The target was a low-complexity protein from the Parcubacteria group.

Target sequence: MDTELVTAIQRGGATALNAWRQNNLGKSPDLSGADLSRADLLGADLSGADLWGANLSGANLWGANLSRADLLGANLLGADLSEANLWRANLSGADLSEANLWRAHLRGANLWRAKNIPADVLENYLNGLRASVTTGPKGSGE

Starting minibinder sequence: SDDDDDPPISVELPKNEDGDIITYNLPGPKATPDDRMPVFVEINGGEPKPKSIPKSEAIEIVEKGLELAKAQ

In silico complex, binder last:
């Protein structure tokens, strides 16, 4: 956990994170285990961030980019994830209870034991698995 | 098509007729080039054990997970 970054985010929200990313190109933010409850992360670029075990309960993550973020066991209870990009995020064990997932993009996310997982994301995994069966049905010919 | 970099997924099924809770940890859908898939199986939260299953069986497991997600 990057304690200085966590403190900066607690004070300055998405703006502080964006400044950190500009100064740390190519590095993933280490926010593992961080207390970011009720943090203002509106539109934040959290792509590829390490957030495993983080407390994001009640956080404002509206429109945040969480693509490929590691949210293993994260607490997202009551978080606002409206329009968030969760593409290929690791949400295994995450608590999504009472989270607002309106128009969130969860395609390809890891949803092992996550609560309140939208069916659309599991359909996407299933479509990929079916496509990987190269001897699959010739749907047009059957 | 799919997104080729999809991460692994786990499906926990409800208790079967023997009273066991089985959890399947499946790799990304294109991690294997064959018609079989290496998975890790947990029974009642026990030690994960490797198993090779047909992709047709993996499809059925994920379909059950999807049904559970729709029921939530």
């Amino acid at each position: 956990m990057d304690t200085e970054l966590v403190t900066a985010i607690q004070r300055g929200g998405a703006t502080a994170l964006n400044a950190w990313r500009q100064n740390n190109l190519g590095k993933s933010p280490d926010l593992s285990g961080a207390d970011l409850s009720r943090a203002d992360l509106l539109g934040a670029d959290l792509s590829g961030a390490d957030l495993w075990g983080a407390n994001l309960s009640g956080a404002n993550l509206w429109g945040a980019n969480l693509s490929r973020a590691d949210l293993l066991g994260a607490n997202l209870l009551g978080a606002d994830l409206s329009e968030a990009n969760l593409w290929r995020a690791n949400l295994s064990g995450a608590d999504l209870s009472e989270a607002n997932l309106w128009r969130a993009h969860l395609r390809g996310a890891n949803l092992w034991r996550a609560k309140n997982i939208p069916a659309d994301v599991l359909e996407n995994y299933l479509n990929g698995l079916r496509a990987s069966v190269t001897t699959g049905p010739k749907g047009s010919g059957e | 098509s799919d997104d080729d970099d999809d991460p692994p997924i786990s499906v926990e099924l409800p208790k079967n007729e023997d009273g066991d809770i089985i959890t399947y940890n499946l790799p990304g859908p294109k991690a294997t080039p064959d018609d079989r898939m290496p998975v890790f199986v947990e029974i009642n939260g026990g030690e994960p054990k490797p198993k090779s299953i047909p992709k047709s069986e993996a499809i059925e497991i994920v379909e059950k997970g999807l049904e559970l997600a729709k029921a939530q």

All structures and binding outcomes here were computed, not measured.

## Mutant 1: V62Y

V62Y, in the binder's helix, was a probable wash for predicted binding. Neither valine nor the larger, aromatic tyrosine gave a reliable placement on the target, so there were no contacts to compare. The starting design remained the running best.

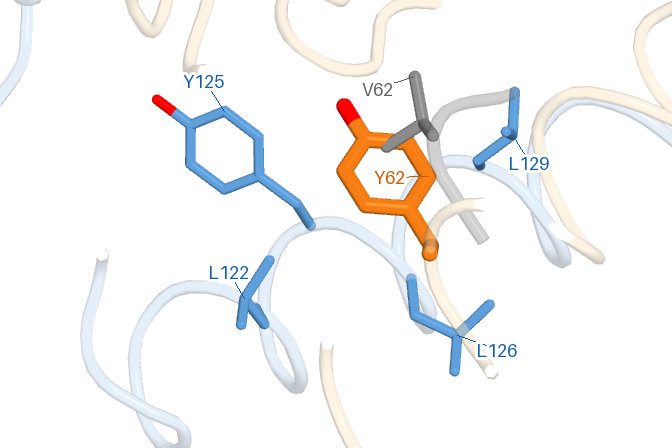
V62Y near target L122, Y125, L126 and L129, with the old side chain in gray, the new one in orange and target residues in blue. In every panel, a dashed line is a polar contact in that particular model; only those that persist from model to model count as bonds in the text.

## Mutant 2: M37Q

The modelled grip of the M37Q mutant neither tightened nor loosened. The glutamine, on the binder's third strand, hydrogen-bonded to target Y125, whereas the methionine version had no dependable pose. The replacement was not kept.

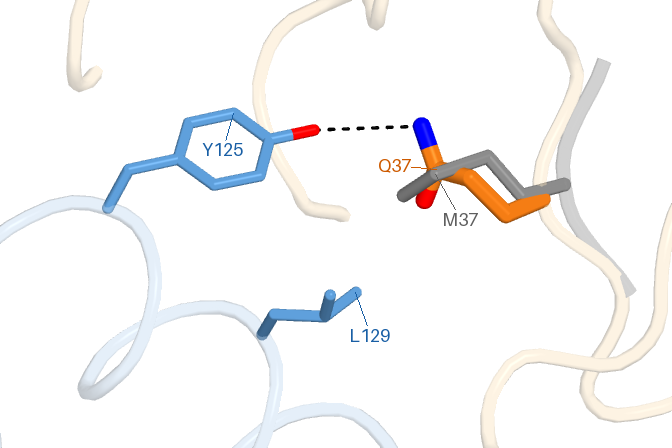
M37Q near target Y125 and L129, with the old binder laid onto the new pose.

## Mutant 3: V62K

With V62K, the binder was expected to bind less tightly. A positive charge replaced a small hydrophobic group on the helix, but neither version docked convincingly, so contacts could not explain the decline. Valine stayed.

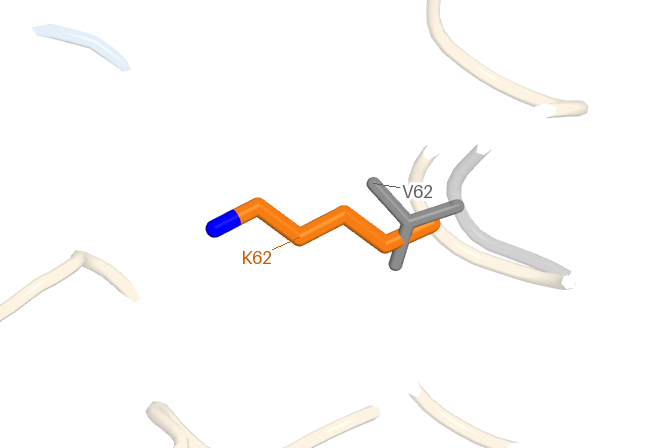
V62K, with the old binder superimposed on the new pose and no target residue close enough to draw.

## Mutant 4: F40Q

F40Q was a probable improvement in predicted binding. The previously unsettled binder took up a defined pose, with Q40 on its third strand resting against target W112. A slimmer, polar side chain may have fitted beside the tryptophan more easily than a phenyl ring. This mutant became the running best.

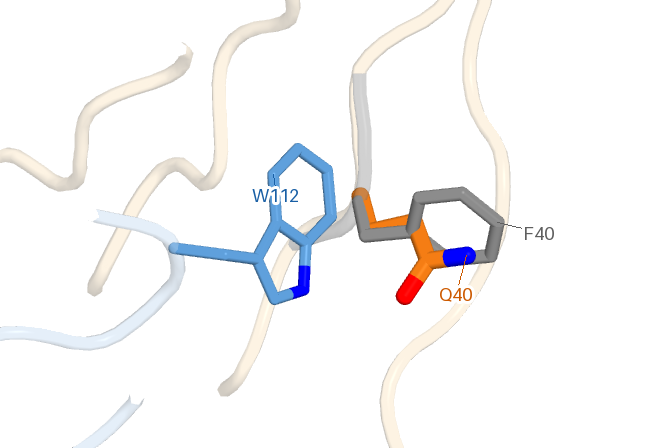
F40Q beside target W112, with the old binder laid onto the new pose.

## Mutant 5: P27K

P27K left the computed grip about where it was. Both proline and lysine at this binder loop position hydrogen-bonded to target Y125 through the backbone, which may be why the side chain mattered little. Binder L26 lost its contact with Y125, and the running best was unchanged.

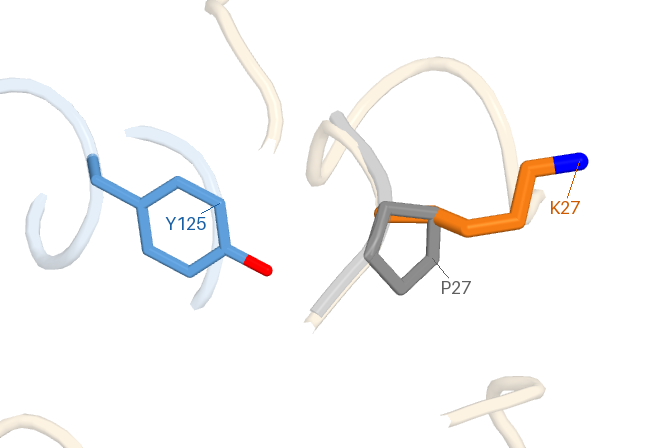
P27K beside target Y125, with the old binder superimposed on the new pose.

## Mutant 6: V62R

With V62R, the binder was expected to bind far less tightly. Binder V62 had packed against target Y125 and L126, and with arginine no reliable pose remained. Lysine had also hurt while tyrosine had not, albeit in the starting design, suggesting that this hydrophobic patch tolerated positive charge poorly. The replacement was dropped.

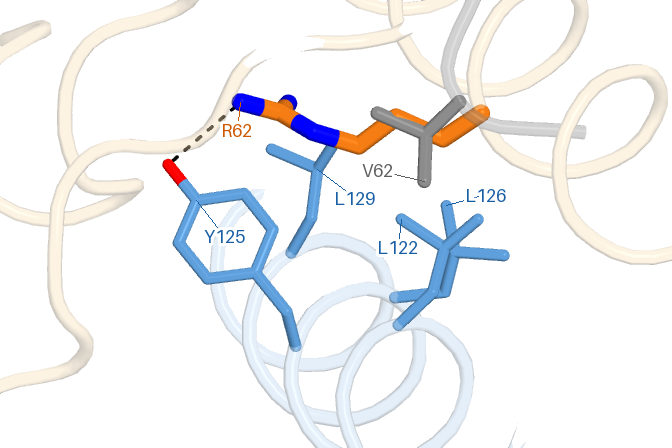
V62R near target L122, Y125, L126 and L129.

## Mutant 7: D5Y and I9V

Together, D5Y and I9V gave a large predicted improvement. In the binder's opening loop, D5 had made a backbone-to-backbone hydrogen bond with target G108. Y5 instead bonded to the backbone of target R103 and A104 and lay against A104, H105 and N124. On the first strand, I9 had touched target L111, I117 and Y125, and the shorter V9 exchanged L111 for L122. Binder P7 also reached target L106, while binder L26 left Y125.

The added aromatic surface, a better-seated strand or both could have been responsible. Both replacements entered the running best.

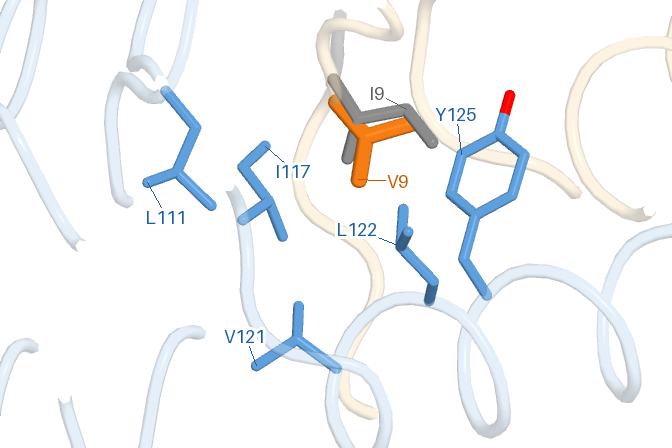
I9V among target L111, I117, V121, L122 and Y125.

## Mutant 8: V9I and G46A

The modelled grip of the mutant carrying V9I and G46A loosened greatly. Isoleucine kept target I117 and Y125 but gave up L122. Binder G46, in a loop, had grazed target R113, whereas alanine made no lasting contact. Packing of binder P7 on target L106 and of binder E42 on target R113 also disappeared. This fitted a preference for valine at position 9, but losing glycine's flexibility could equally have hurt. Neither replacement was kept.

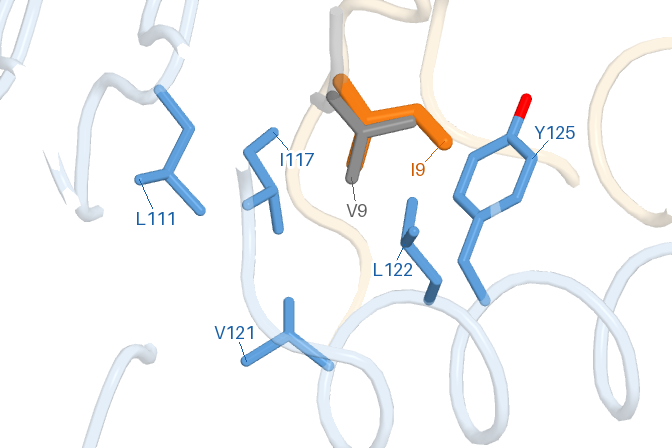
V9I among target L111, I117, V121, L122 and Y125.

## Mutant 9: N25Y

With N25Y, much weaker binding was expected. On the binder's second strand, N25 had rested on target W112, and tyrosine touched R113 as well. Binder S10 and E42 stopped packing against R113, and the S10 hydrogen bond moved from the backbone of R113 to that of target A114. The ring may have crowded out R113's other partners. Asparagine was retained.

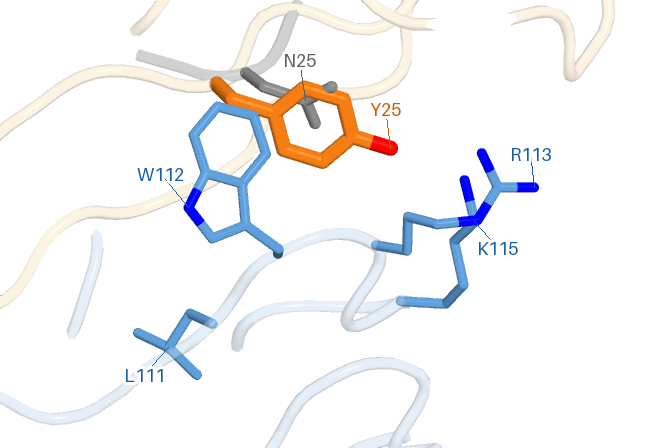
N25Y near target L111, W112, R113 and K115.

## Mutant 10: K55V and G65V

K55V with G65V, both in the binder's helix, was a large predicted impairment. V55 preserved lysine's contacts with target L129 and V133 but could not supply its hydrogen bond to S132. Position 65 only brushed target L122, before and after. Binder P7, V11 and L26 gained contacts, while binder E42 and A69 lost their packing on target R113 and A119, respectively. Either the missing bond or a shifted helix might have been the cause, and both replacements were discarded.

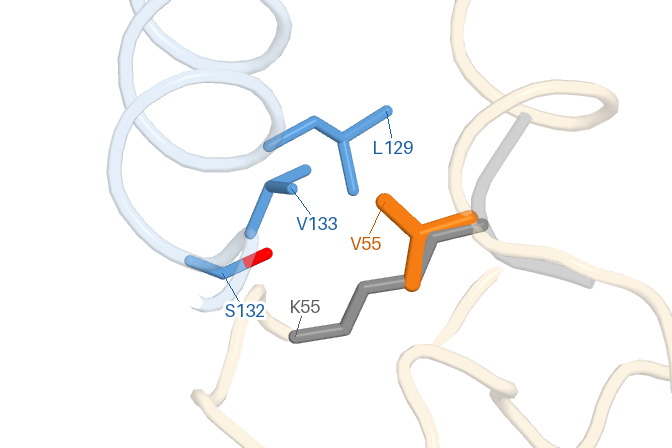
K55V beside target L129, S132 and V133.

## Mutant 11: S10Q

The computed grip of the S10Q mutant loosened sharply. Serine, on the binder's first strand, had sat against target R113 and hydrogen-bonded to its backbone. With glutamine the binder could no longer be placed reliably, perhaps because the longer side chain did not fit so close to the target's main chain. Serine stayed.

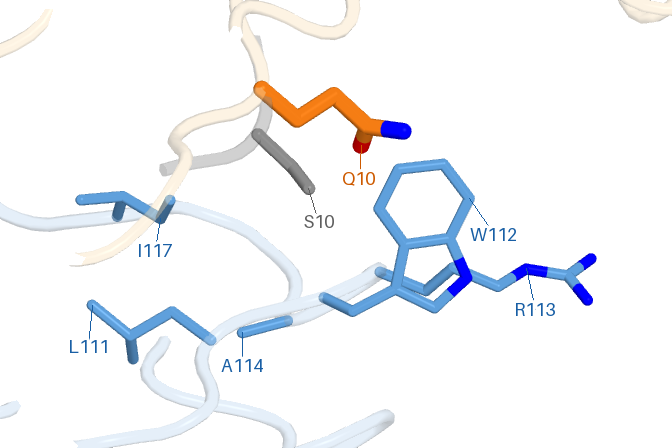
S10Q near target L111, W112, R113, A114 and I117.

## Mutant 12: N25K

With N25K, the binder was expected to bind far less tightly. Asparagine had contacted target W112, but lysine left no trustworthy pose. Repulsion from target R113 was possible, although the similar result with tyrosine pointed more generally to limited room. The running best stood.

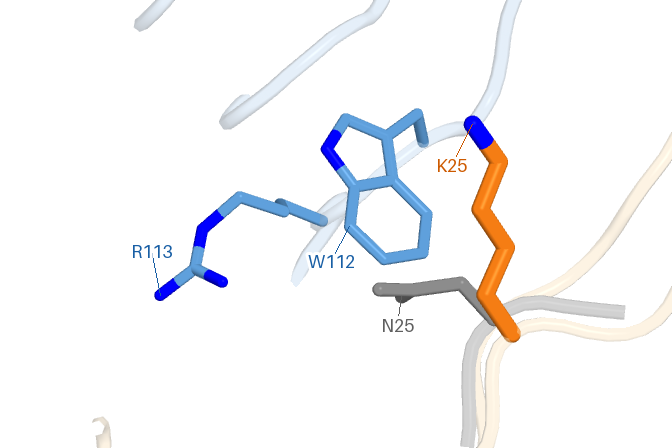
N25K beside target W112 and R113.

## Mutant 13: E63D

E63D was a large impairment in predicted binding. From the binder's helix, glutamate had both packed against target L126 and formed a salt bridge with R130. Aspartate, one methylene shorter, kept only the salt bridge, suggesting that charge alone was not enough and reach mattered. It was not carried forward.

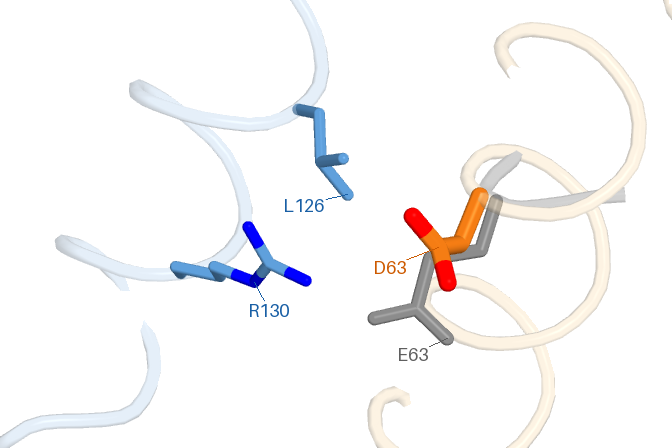
E63D beside target L126 and R130.

## Mutant 14: M37W

The modelled grip of the M37W mutant loosened greatly. Tryptophan retained methionine's contact with target L129 and added a hydrogen bond to target Y125, which binder L26 now touched too. These gains did not explain the result, and methionine was kept.

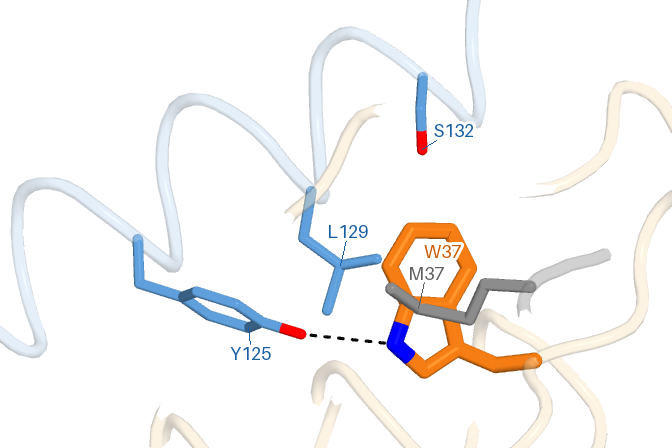
M37W near target Y125, L129 and S132.

## Mutant 15: P33K and A69E

With P33K and A69E, far weaker binding was expected. Binder loop position 33 had no persistent target contact in either form, and helix position 69 touched target A119 in both. The contacts offered no explanation, nor could the two replacements be separated. Both were dropped.

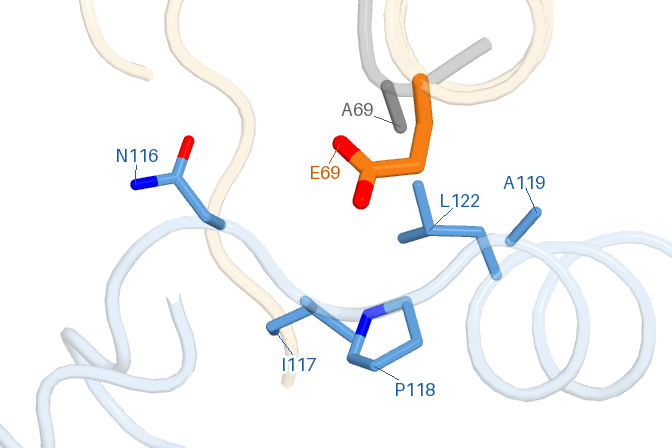
A69E near target N116, I117, P118, A119 and L122.

## Mutant 16: P8N

P8N was a probable improvement in predicted binding. Proline in this binder loop had simply leaned on target W112. Asparagine packed against target N110 and W112, hydrogen-bonded to N110 and to the backbone of L111 and W112, and paired its own backbone with that of A109. Binder P7 gained contact with A109, and binder S10 and L26 with W112, while binder V9 lost target I117.

Proline lacks a backbone NH, so replacing it plausibly let the two loops pair up. This mutant became the running best.

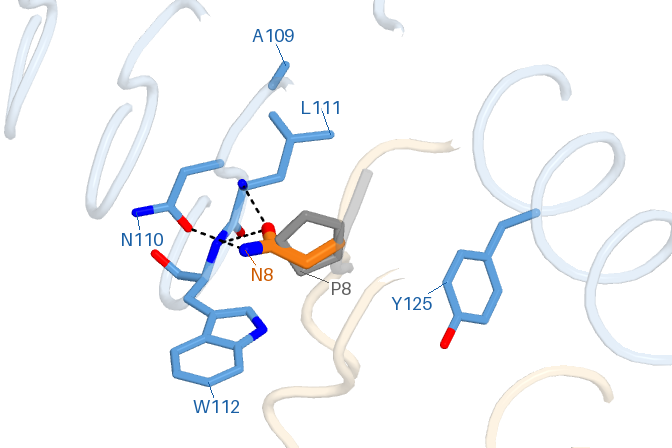
P8N near target A109, N110, L111, W112 and Y125.

## Mutant 17: N8R

The computed grip of the N8R mutant neither tightened nor loosened. Arginine lost the hydrogen bonds to target N110 and W112 but still lay against both, and its backbone paired with target A109 and L111. Binder P7, S10 and P27 each shed some packing. Backbone pairing therefore seemed more important here than asparagine's side chain. N8 stayed.

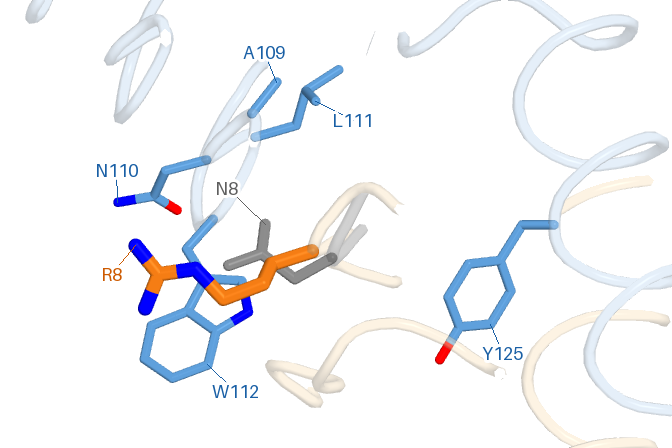
N8R near target A109, N110, L111, W112 and Y125.

## Mutant 18: T32S

With T32S, the binder was expected to bind about as tightly. Neither residue at this loop position held a stable contact with the target. Binder Q72 gained a hydrogen bond to target N116, and binder P27 came away from target W112. The replacement was not adopted.

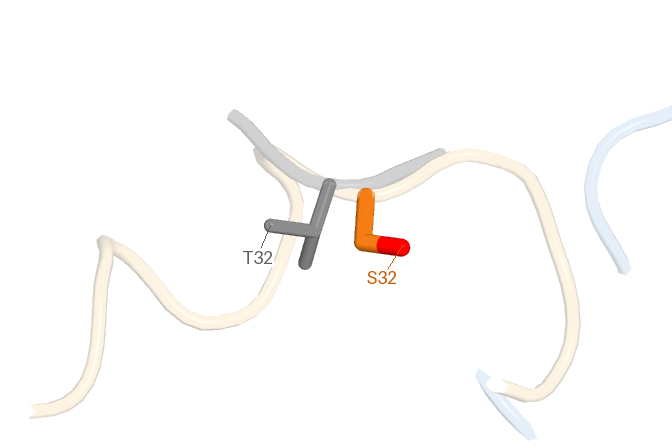
T32S, with no target residue close enough to draw.

## Final design and target preferences

The best design overall was mutant 16, carrying D5Y, P8N, I9V and F40Q. It was predicted to bind far better than the start, with a confidently modelled interface.

Final sequence: SDDDYDPNVSVELPKNEDGDIITYNLPGPKATPDDRMPVQVEINGGEPKPKSIPKSEAIEIVEKGLELAKAQ

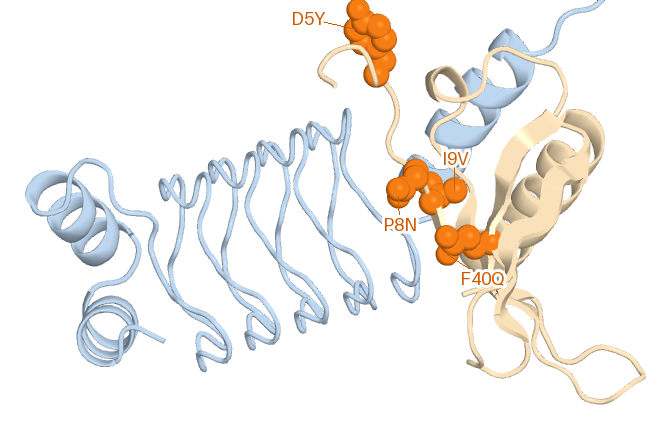
The final complex, with the target in pale blue, the binder in pale orange and side chains that differ from the start as orange spheres.

Along the target loop from A109 to R113, the predictions favored a residue able to pair its backbone at binder position 8, either asparagine or arginine. They also favored compact polar side chains at 10 and 25, and glutamine over phenylalanine at 40. All four positions touched target W112, while binder E42 formed a salt bridge with R113. Binder Y5 and V9 were favored only as a pair, and Y5 was not among the final interface contacts.

Against the target's helical face, the favored design placed hydrophobic binder residues V9, P29, M37, I59, V62, L66 and A69. Binder K55 and E63 added long, charged side chains that combined packing with bonds to target S132 and R130, respectively.

The predictions argued against positive charge at binder position 62, longer side chains at 10 or 25, a shorter acid at 63 and tryptophan at 37. They also disfavored V9I with G46A, K55V with G65V, and P33K with A69E, each tested only as a pair.